# Reading the interface between a minibinder and coactosin-like protein

The target is coactosin-like protein: MATKIDKEACRTAYNLVRDDSSAVIWVTFKYDGSTIVPGEQGAEYQDFIQQCTDDVRLFAFVRFTTGDAMSKRSKFALITWIGENVSGLQRAKTGTDKTLVKEVVQNFAKEFVISDRKELEEDFIKNELKKAGGANYDAQTE

The starting binder is: PPASPIHTYITEILHYTLRYYYNYYYNQIRRRKGGAPPTEAEIEAIDRRLARPLDRLARRLARLFQ

The two are predicted to dock like this:
Amino acid sequence: MATKIDKEACRTAYNLVRDDSSAVIWVTFKYDGSTIVPGEQGAEYQDFIQQCTDDVRLFAFVRFTTGDAMSKRSKFALITWIGENVSGLQRAKTGTDKTLVKEVVQNFAKEFVISDRKELEEDFIKNELKKAGGANYDAQTE
Amino acid sequence: PPASPIHTYITEILHYTLRYYYNYYYNQIRRRKGGAPPTEAEIEAIDRRLARPLDRLARRLARLFQ
């Protein structure tokens, strides 16, 4: 019931991914007991996928970059990963806990709730983000 | 509904089911206590009571959407 979130630490992790000059493109938020805290971070999307196992639930804030070197565009996603071995009670509570994460992770093009690693494939997510037509955070037009 | 993955639907159904029965048992406890809020232990007891039913529902939904 009493899920808490370390807002200061999680906000720092969120801001790191938002920073266009940062090499970090993903961060996870994990449960430490009943508190949501920053987990892992990385520059390679495949390393994020390795975090998403059948027995864990986590949230992730991920930067996806499209376009070529002259016209890069960034879109952000909030991903809720709920492994297939996660209990029904914990799966249900994750829906409520997304609200806490969204107090920290405020700007993204689309959110996803995923339990199948095939749906984590980078091209699949990028295609879904294009369909959403969300905000373009590319800061440069020249 | 939007073209969401099946896991989103299952999670939403489980979330709303939890909310409904959690409020039901929460209010039962409050009535027994003359309106006083449940303790942390009483809230955890609600979680324990709902754990098996929610597991069964999750499995049934997974089979239904398969």

Every structure and binding outcome here comes from computational prediction, and none is measured.

## Along the binder's two helices

If we put tryptophan in place of Leu14, in the binder's first helix, do we lose affinity? Yes, predicted affinity falls. Neither version settles reliably on the target, so contacts cannot tell us why. The starting design remains the reference, the best design so far, on which each step is built and against which it is judged.

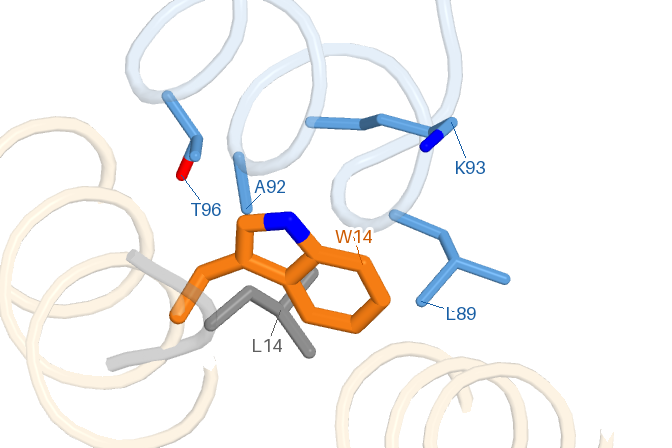
Tryptophan (orange) in place of Leu14 (gray) near the target's Leu89, Ala92, Lys93 and Thr96 (blue), with the old binder overlaid on the new. Each close-up shows one of several predicted models, with close polar atoms joined by dashes; the text goes by what most predictions agree on, which may be fewer bonds.

With serine in place of Asp47 and valine in place of Leu54, both in the second helix, is binding tightened or loosened? Loosened, by the look of the prediction. A negative charge goes and a nonpolar side chain shortens, but without a dependable complex we cannot say which matters. Neither mutation is kept.

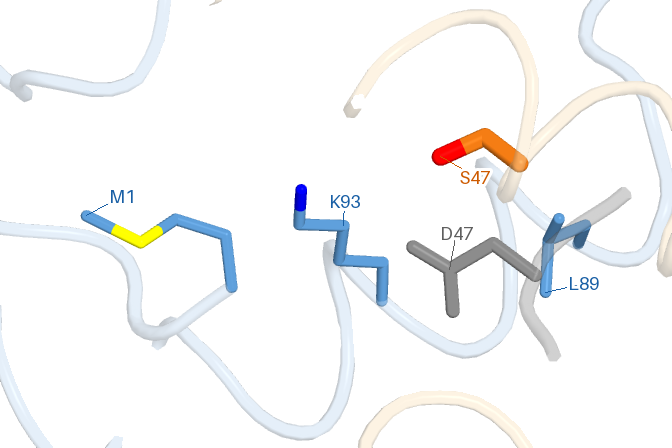
Serine in place of Asp47, with the target's Met1, Leu89 and Lys93.

Can you tell me whether phenylalanine in place of both Leu14 and Leu54 improves or worsens binding? It worsens predicted binding, and the leucines stay. Each helix takes on a bulky ring, but where those rings would meet the target is uncertain.

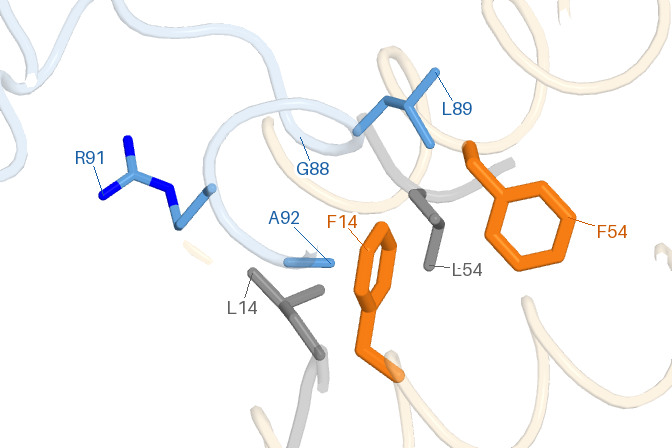
Phenylalanine in place of Leu14 and Leu54, with the target's Gly88, Leu89, Arg91 and Ala92.

With just alanine in place of Leu54, does the binder become less sticky toward the target? Yes, it is modelled as less sticky, and we drop it. Alanine suits a helix, so lost nonpolar surface is a plausible cause, though there are no trustworthy contacts to confirm it.

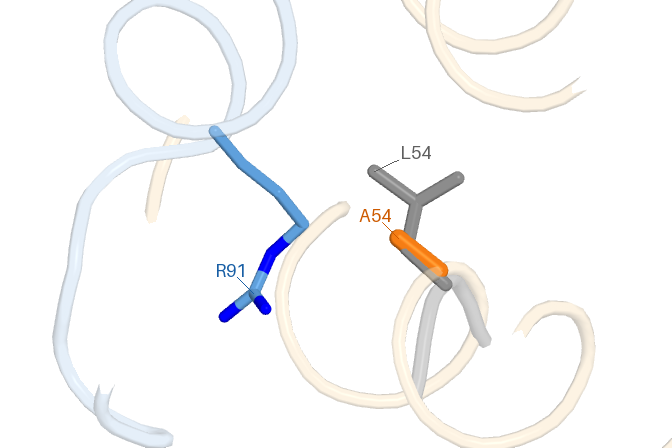
Alanine in place of Leu54 near the target's Arg91, with the old binder overlaid on the new.

What would you expect from leucine in place of Ala58, further along the second helix? Expect weaker binding, likely. This adds nonpolar bulk, but the binder's placement is unresolved and offers no explanation. The reference is unchanged.

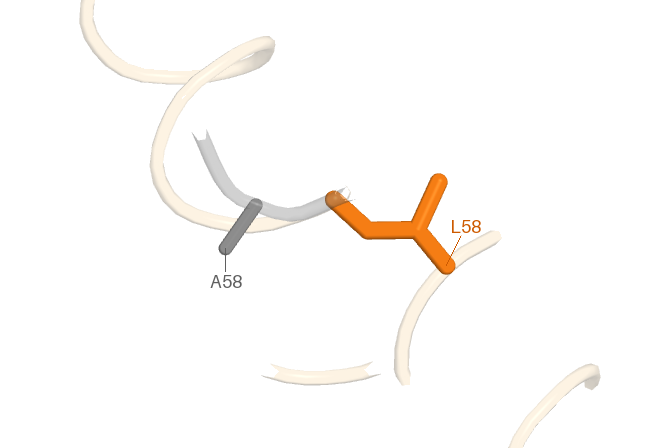
Leucine in place of Ala58, with the old binder overlaid on the new and no target residue near enough to draw.

## Around the target's helix

Does alanine in place of His15, in the first helix, make this a weaker binder? No, a far stronger one in the prediction, and it becomes the reference. The binder now takes a definite position, with Ala15 resting on the target's Gly95 and Thr96. Glycine has no side chain and lets a neighbouring helix come very close. A methyl group probably fits that narrow space where a histidine ring cannot.

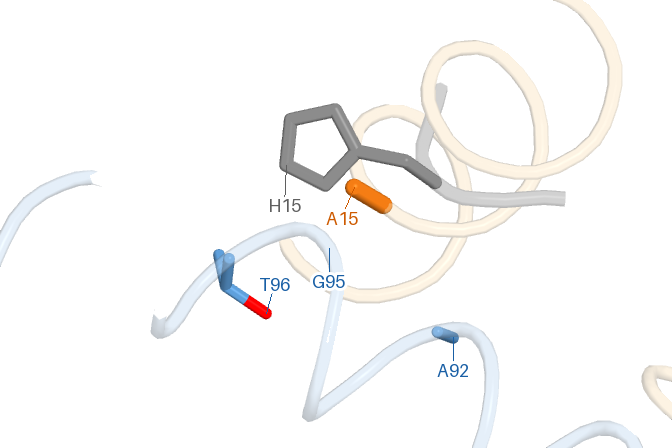
Alanine in place of His15, with the target's Ala92, Gly95 and Thr96.

If we put leucine in place of Ile10 in the first helix and tyrosine in place of Ala58 in the second, do we lose affinity? No, computed affinity is about the same. Ile10 grazes the target's Arg91, while Leu10 holds no lasting contact. Ala58 only brushes the target's Gly88, while Tyr58 lies against Arg91 and hydrogen-bonds to it. A new hydrogen bond need not bring a net gain, and the pair is not carried forward.

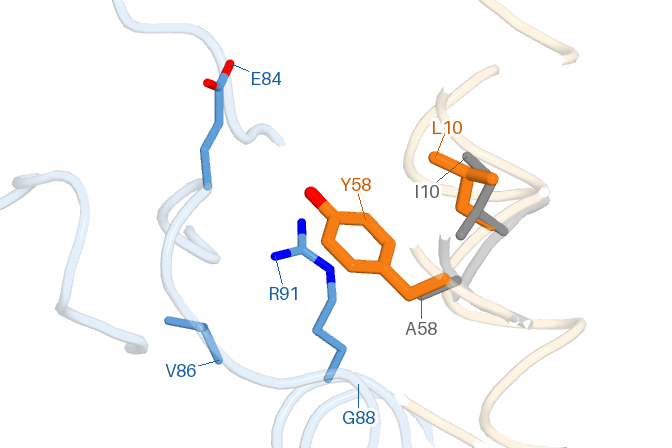
Tyrosine in place of Ala58 and leucine in place of Ile10, with the target's Glu84, Val86, Gly88 and Arg91.

With glutamate in place of Leu18 and tryptophan in place of Leu54, is binding tightened or loosened? Greatly loosened, according to the model. In the reference, Leu18 of the first helix sits on the target's Ala92 and Lys93, and Leu54 covers the target's Gly88 and Leu89. The variant has no dependable placement and is discarded. Burying a charge, crowding in a large ring, or both could be responsible.

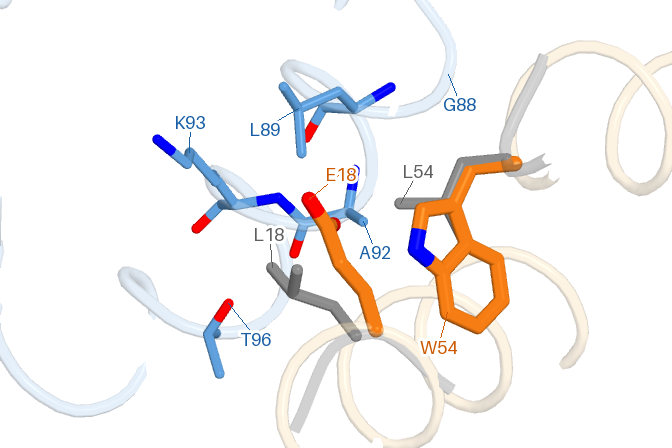
Glutamate in place of Leu18 and tryptophan in place of Leu54, overlaid on the reference complex near the target's Gly88, Leu89, Ala92 and Lys93.

Can you tell me whether threonine in place of Arg19 improves or worsens binding? Neither; the prediction looks neutral. This first-helix arginine has no consistent partner on the target, and threonine only skims the target's Thr96. Little seems to be at stake, and Arg19 stays.

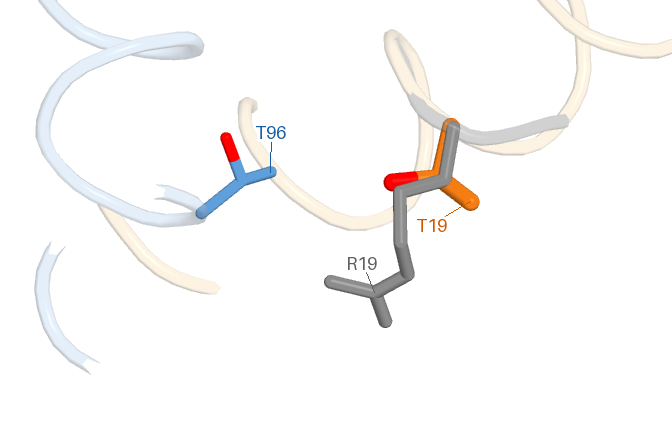
Threonine in place of Arg19, with the target's Thr96.

With glycine in place of Ala15, does the binder become less sticky? Yes, it is predicted to be less sticky. Alanine's snug fit on the target's Gly95 and Thr96 gives way to glancing contact with Ala92 and Thr96. If histidine is too large here, glycine appears too small, and its flexibility may also unsettle the helix. We keep alanine.

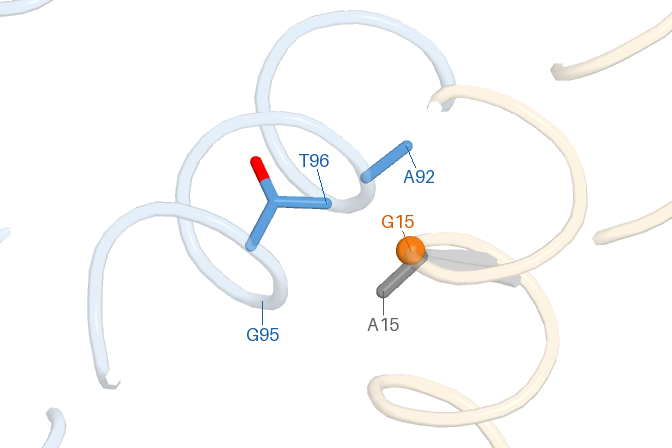
Glycine in place of Ala15, with the target's Ala92, Gly95 and Thr96.

What would you expect from glutamate in place of Leu14 together with threonine in place of Ala58? Expect weaker binding, so the reference stands. Like leucine, Glu14 lies against the target's Arg91 and Ala92, and it adds a salt bridge to Arg91. Thr58 also leans on that arginine, where alanine only brushed the target's Gly88. Elsewhere, the binder's His7 loses the target's Ser115. The salt bridge may not repay the cost of stripping water from glutamate, but we cannot separate the two mutations.

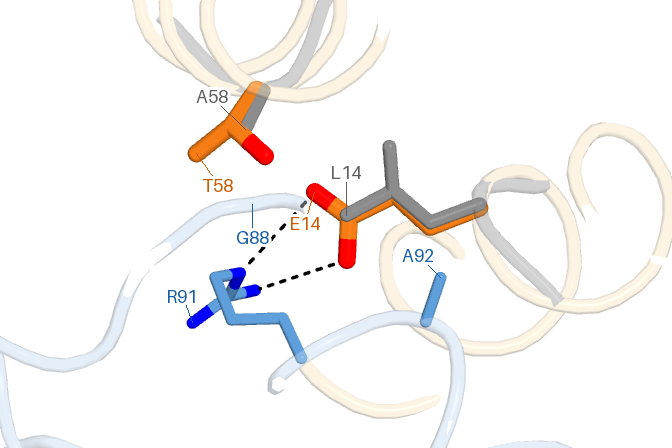
Glutamate in place of Leu14 and threonine in place of Ala58, with the target's Gly88, Arg91 and Ala92.

## The target's N-terminus and nearby surfaces

Does lysine in place of Ile43, in the second helix, make this a weaker binder? No, modelled binding is essentially unchanged. Neither side chain stays in touch with the target, which may be why the added charge matters so little. The reference keeps isoleucine.

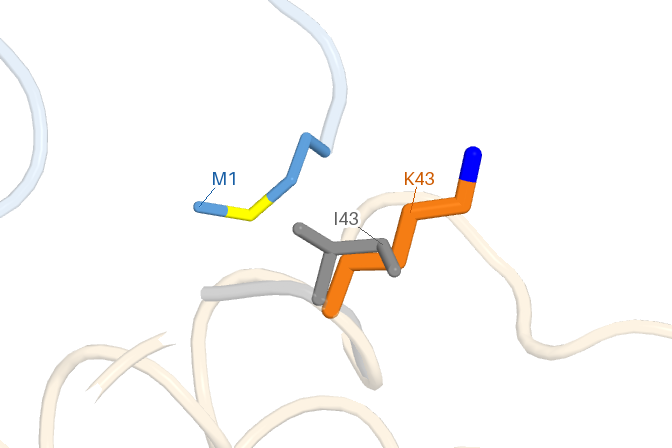
Lysine in place of Ile43, with the target's Met1.

If we put serine in place of His7, early in the first helix, and glutamine in place of Ile43, do we lose affinity? No, we gain predicted affinity, and both mutations enter the reference. His7 touches the target's Val113 and Ser115, while serine retains only Val113. Unlike isoleucine, Gln43 engages the target, lying along its Met1 and hydrogen-bonding to the backbone of its Ala2. An amide is a natural partner for exposed backbone, although either mutation could supply the gain.

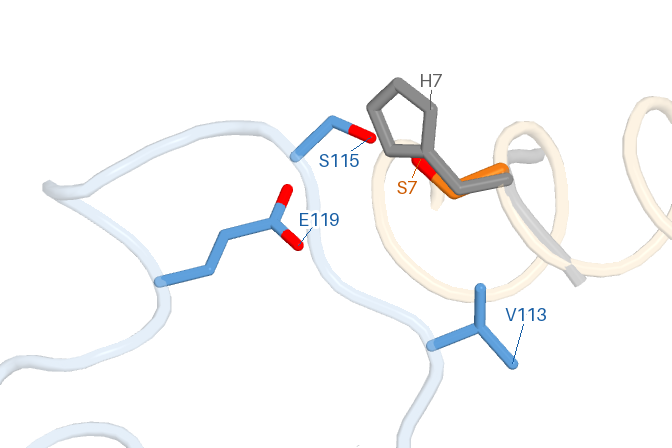
Serine in place of His7, with the target's Val113, Ser115 and Glu119.

With isoleucine in place of Asp55, in the second helix, is binding tightened or loosened? Loosened a great deal in the prediction. Asp55 hydrogen-bonds to the backbone of the target's Gly88, at the start of a helix, where free backbone NH groups often welcome a carboxylate. Isoleucine cannot make that bond, and the binder no longer finds a clear position. The aspartate looks like an anchor, and it stays.

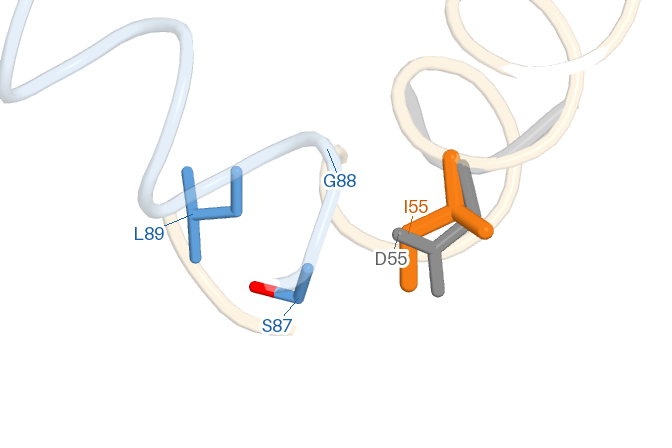
Isoleucine in place of Asp55, overlaid on the reference complex near the target's Ser87, Gly88 and Leu89.

Can you tell me whether isoleucine in place of Glu40, with methionine in place of Leu54, improves or worsens binding? This second-helix pair worsens computed binding and is set aside. Position 40 lets go of the target's Met1, and position 54 keeps the target's Leu89 but loses Gly88. The binder's Gln43 also loses its hydrogen bond to the target's Ala2. The binder's Leu18 picks up Met1 and Leu89, apparently without making up the difference.

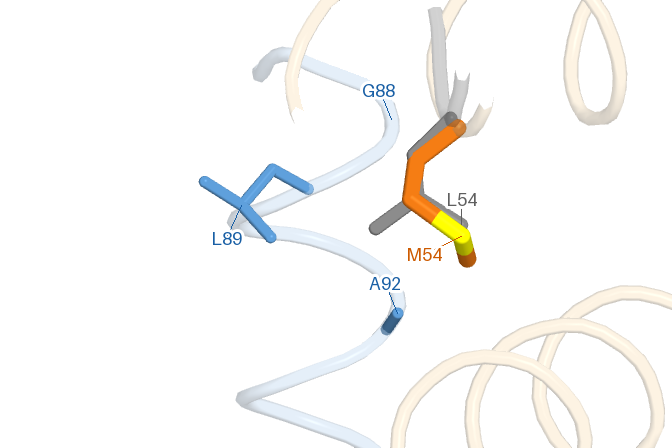
Methionine in place of Leu54, with the target's Gly88, Leu89 and Ala92.

With aspartate in place of Glu40 and asparagine in place of Gln43, does the binder become less sticky? Yes, less sticky in the model. Each side chain keeps its chemistry but is one carbon shorter. Both now hardly reach the target's Met1, and the hydrogen bond to its Ala2 is gone. Length seems to matter at one or both positions, so the longer pair remains.

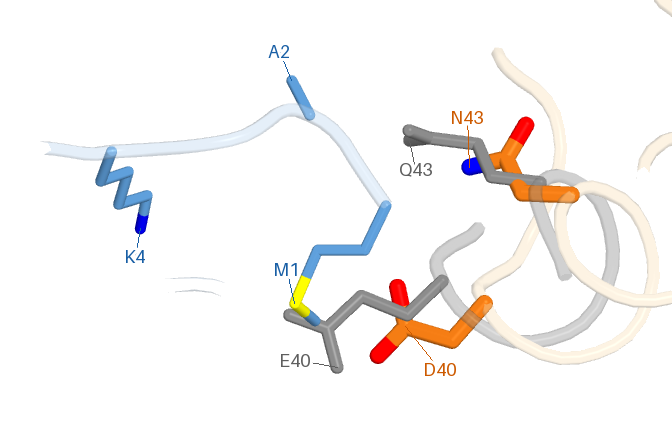
Asparagine in place of Gln43 and aspartate in place of Glu40, with the target's Met1, Ala2 and Lys4.

## The first helix across the target's helix and strand

What would you expect from isoleucine in place of Leu14? Expect much weaker binding. Leucine meets the target's Arg91 and Ala92, but isoleucine meets only Ala92. The binder's Ala15 also loses the target's Thr96, while its Thr11 gains the target's Val113. The two side chains are the same size, so shape is the likely issue: isoleucine branches next to the backbone and may shift how the helix sits. Leucine is retained.

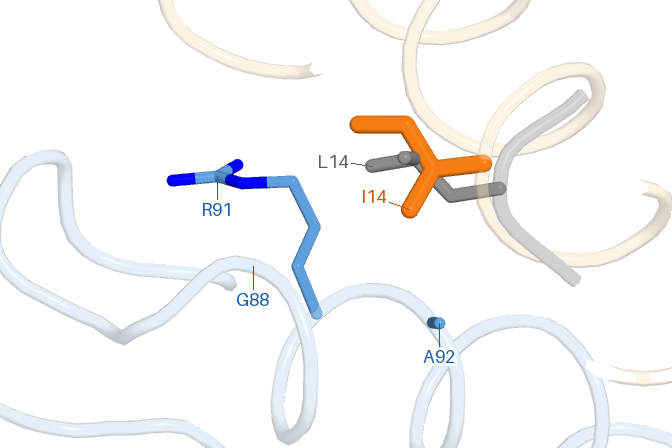
Isoleucine in place of Leu14, with the target's Gly88, Arg91 and Ala92.

Does tyrosine in place of Leu18 make this a weaker binder? No, it is predicted to be stronger, and it becomes the reference. Tyrosine keeps leucine's contacts with the target's Ala92 and Lys93 and extends to Leu89, so its ring probably covers this largely nonpolar patch more fully. Elsewhere, the binder's Thr11 meets the target's Val113, its Asp47 meets Lys93, and its Gln43 forms a hydrogen bond with the target's Met1, backbone to backbone. Ala15 loses the target's Thr96 here too, so that contact appears dispensable.

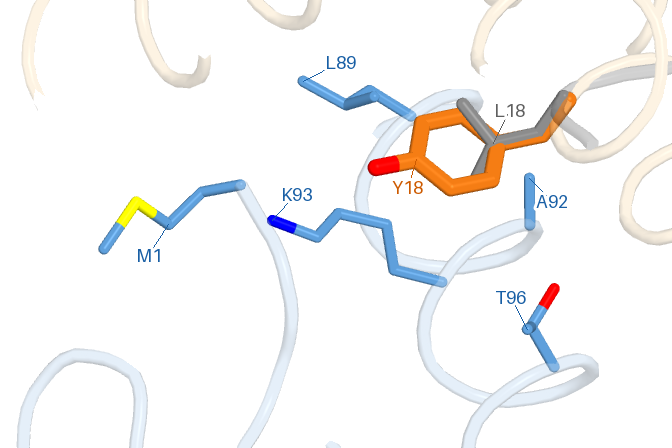
Tyrosine in place of Leu18, with the target's Met1, Leu89, Ala92, Lys93 and Thr96.

If we put arginine in place of Ile6 and tyrosine in place of Thr8, near the start of the first helix, do we lose affinity? No, predicted affinity rises, and both are kept. Position 6 has no persistent target contact before or after. Tyr8, like threonine, rests on Val113 in the target's strand, and the binder's Ala3 newly reaches the target's Phe112 and Glu128. This end of the binder may seat better, but the contacts do not show which mutation is responsible.

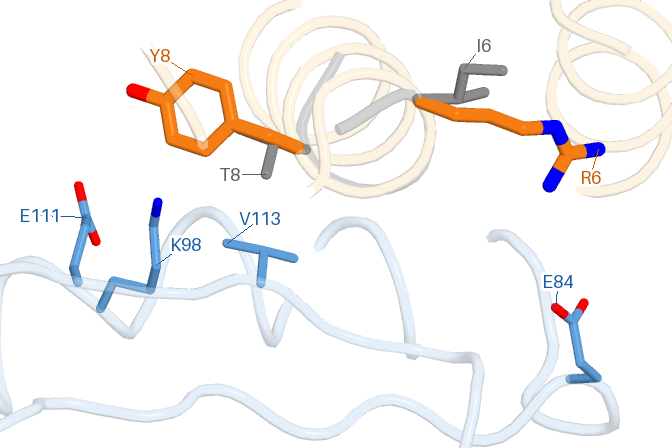
Tyrosine in place of Thr8 and arginine in place of Ile6, with the target's Glu84, Lys98, Glu111 and Val113.

## The whole interface

The best design of the series carries Arg6, Ser7, Tyr8, Ala15, Tyr18 and Gln43. It is predicted to bind far better than the start, with a confidently modelled interface.

Its sequence is: PPASPRSYYITEILAYTYRYYYNYYYNQIRRRKGGAPPTEAEQEAIDRRLARPLDRLARRLARLFQ

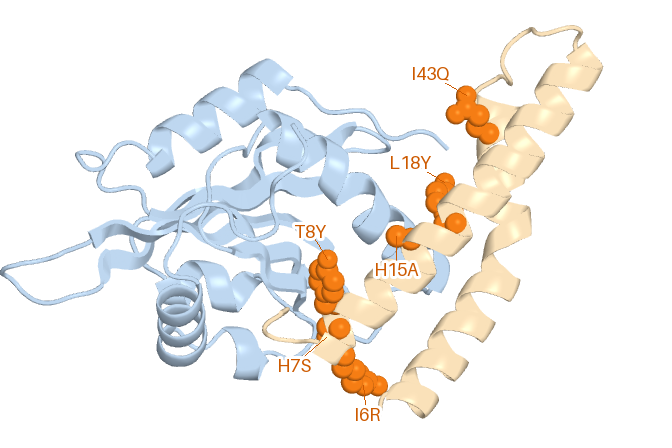
The final complex, with the target pale blue, the binder pale orange and side chains that differ from the start as orange spheres.

So what does this target want? Against its helix from Gly88 to Thr96, the predictions favor closely fitted binder side chains: leucine at 14, alanine at 15, tyrosine at 18 and leucine at 54. Every variant that replaces Leu54 fares worse, though only alanine is tried alone.

Around that core, they favor polar groups that reach the target's backbone. The binder's Asp55 bonds to Gly88, while its long Glu40 and Gln43 side chains meet the target's N-terminus, joined by its Tyr22 and Asp47. In the final model, the binder's Asp47 and Glu12 form salt bridges with the target's Lys93 and Lys98 respectively, and its Ser7, Tyr8 and Thr11 gather around the target's Val113.

The predictions argue against histidine or glycine at binder position 15, isoleucine or tryptophan at 14, isoleucine at 55, and shortening 40 and 43 together. They favor side chains whose size and shape match the surface, and an added salt bridge or hydrogen bond is no guarantee of better predicted binding.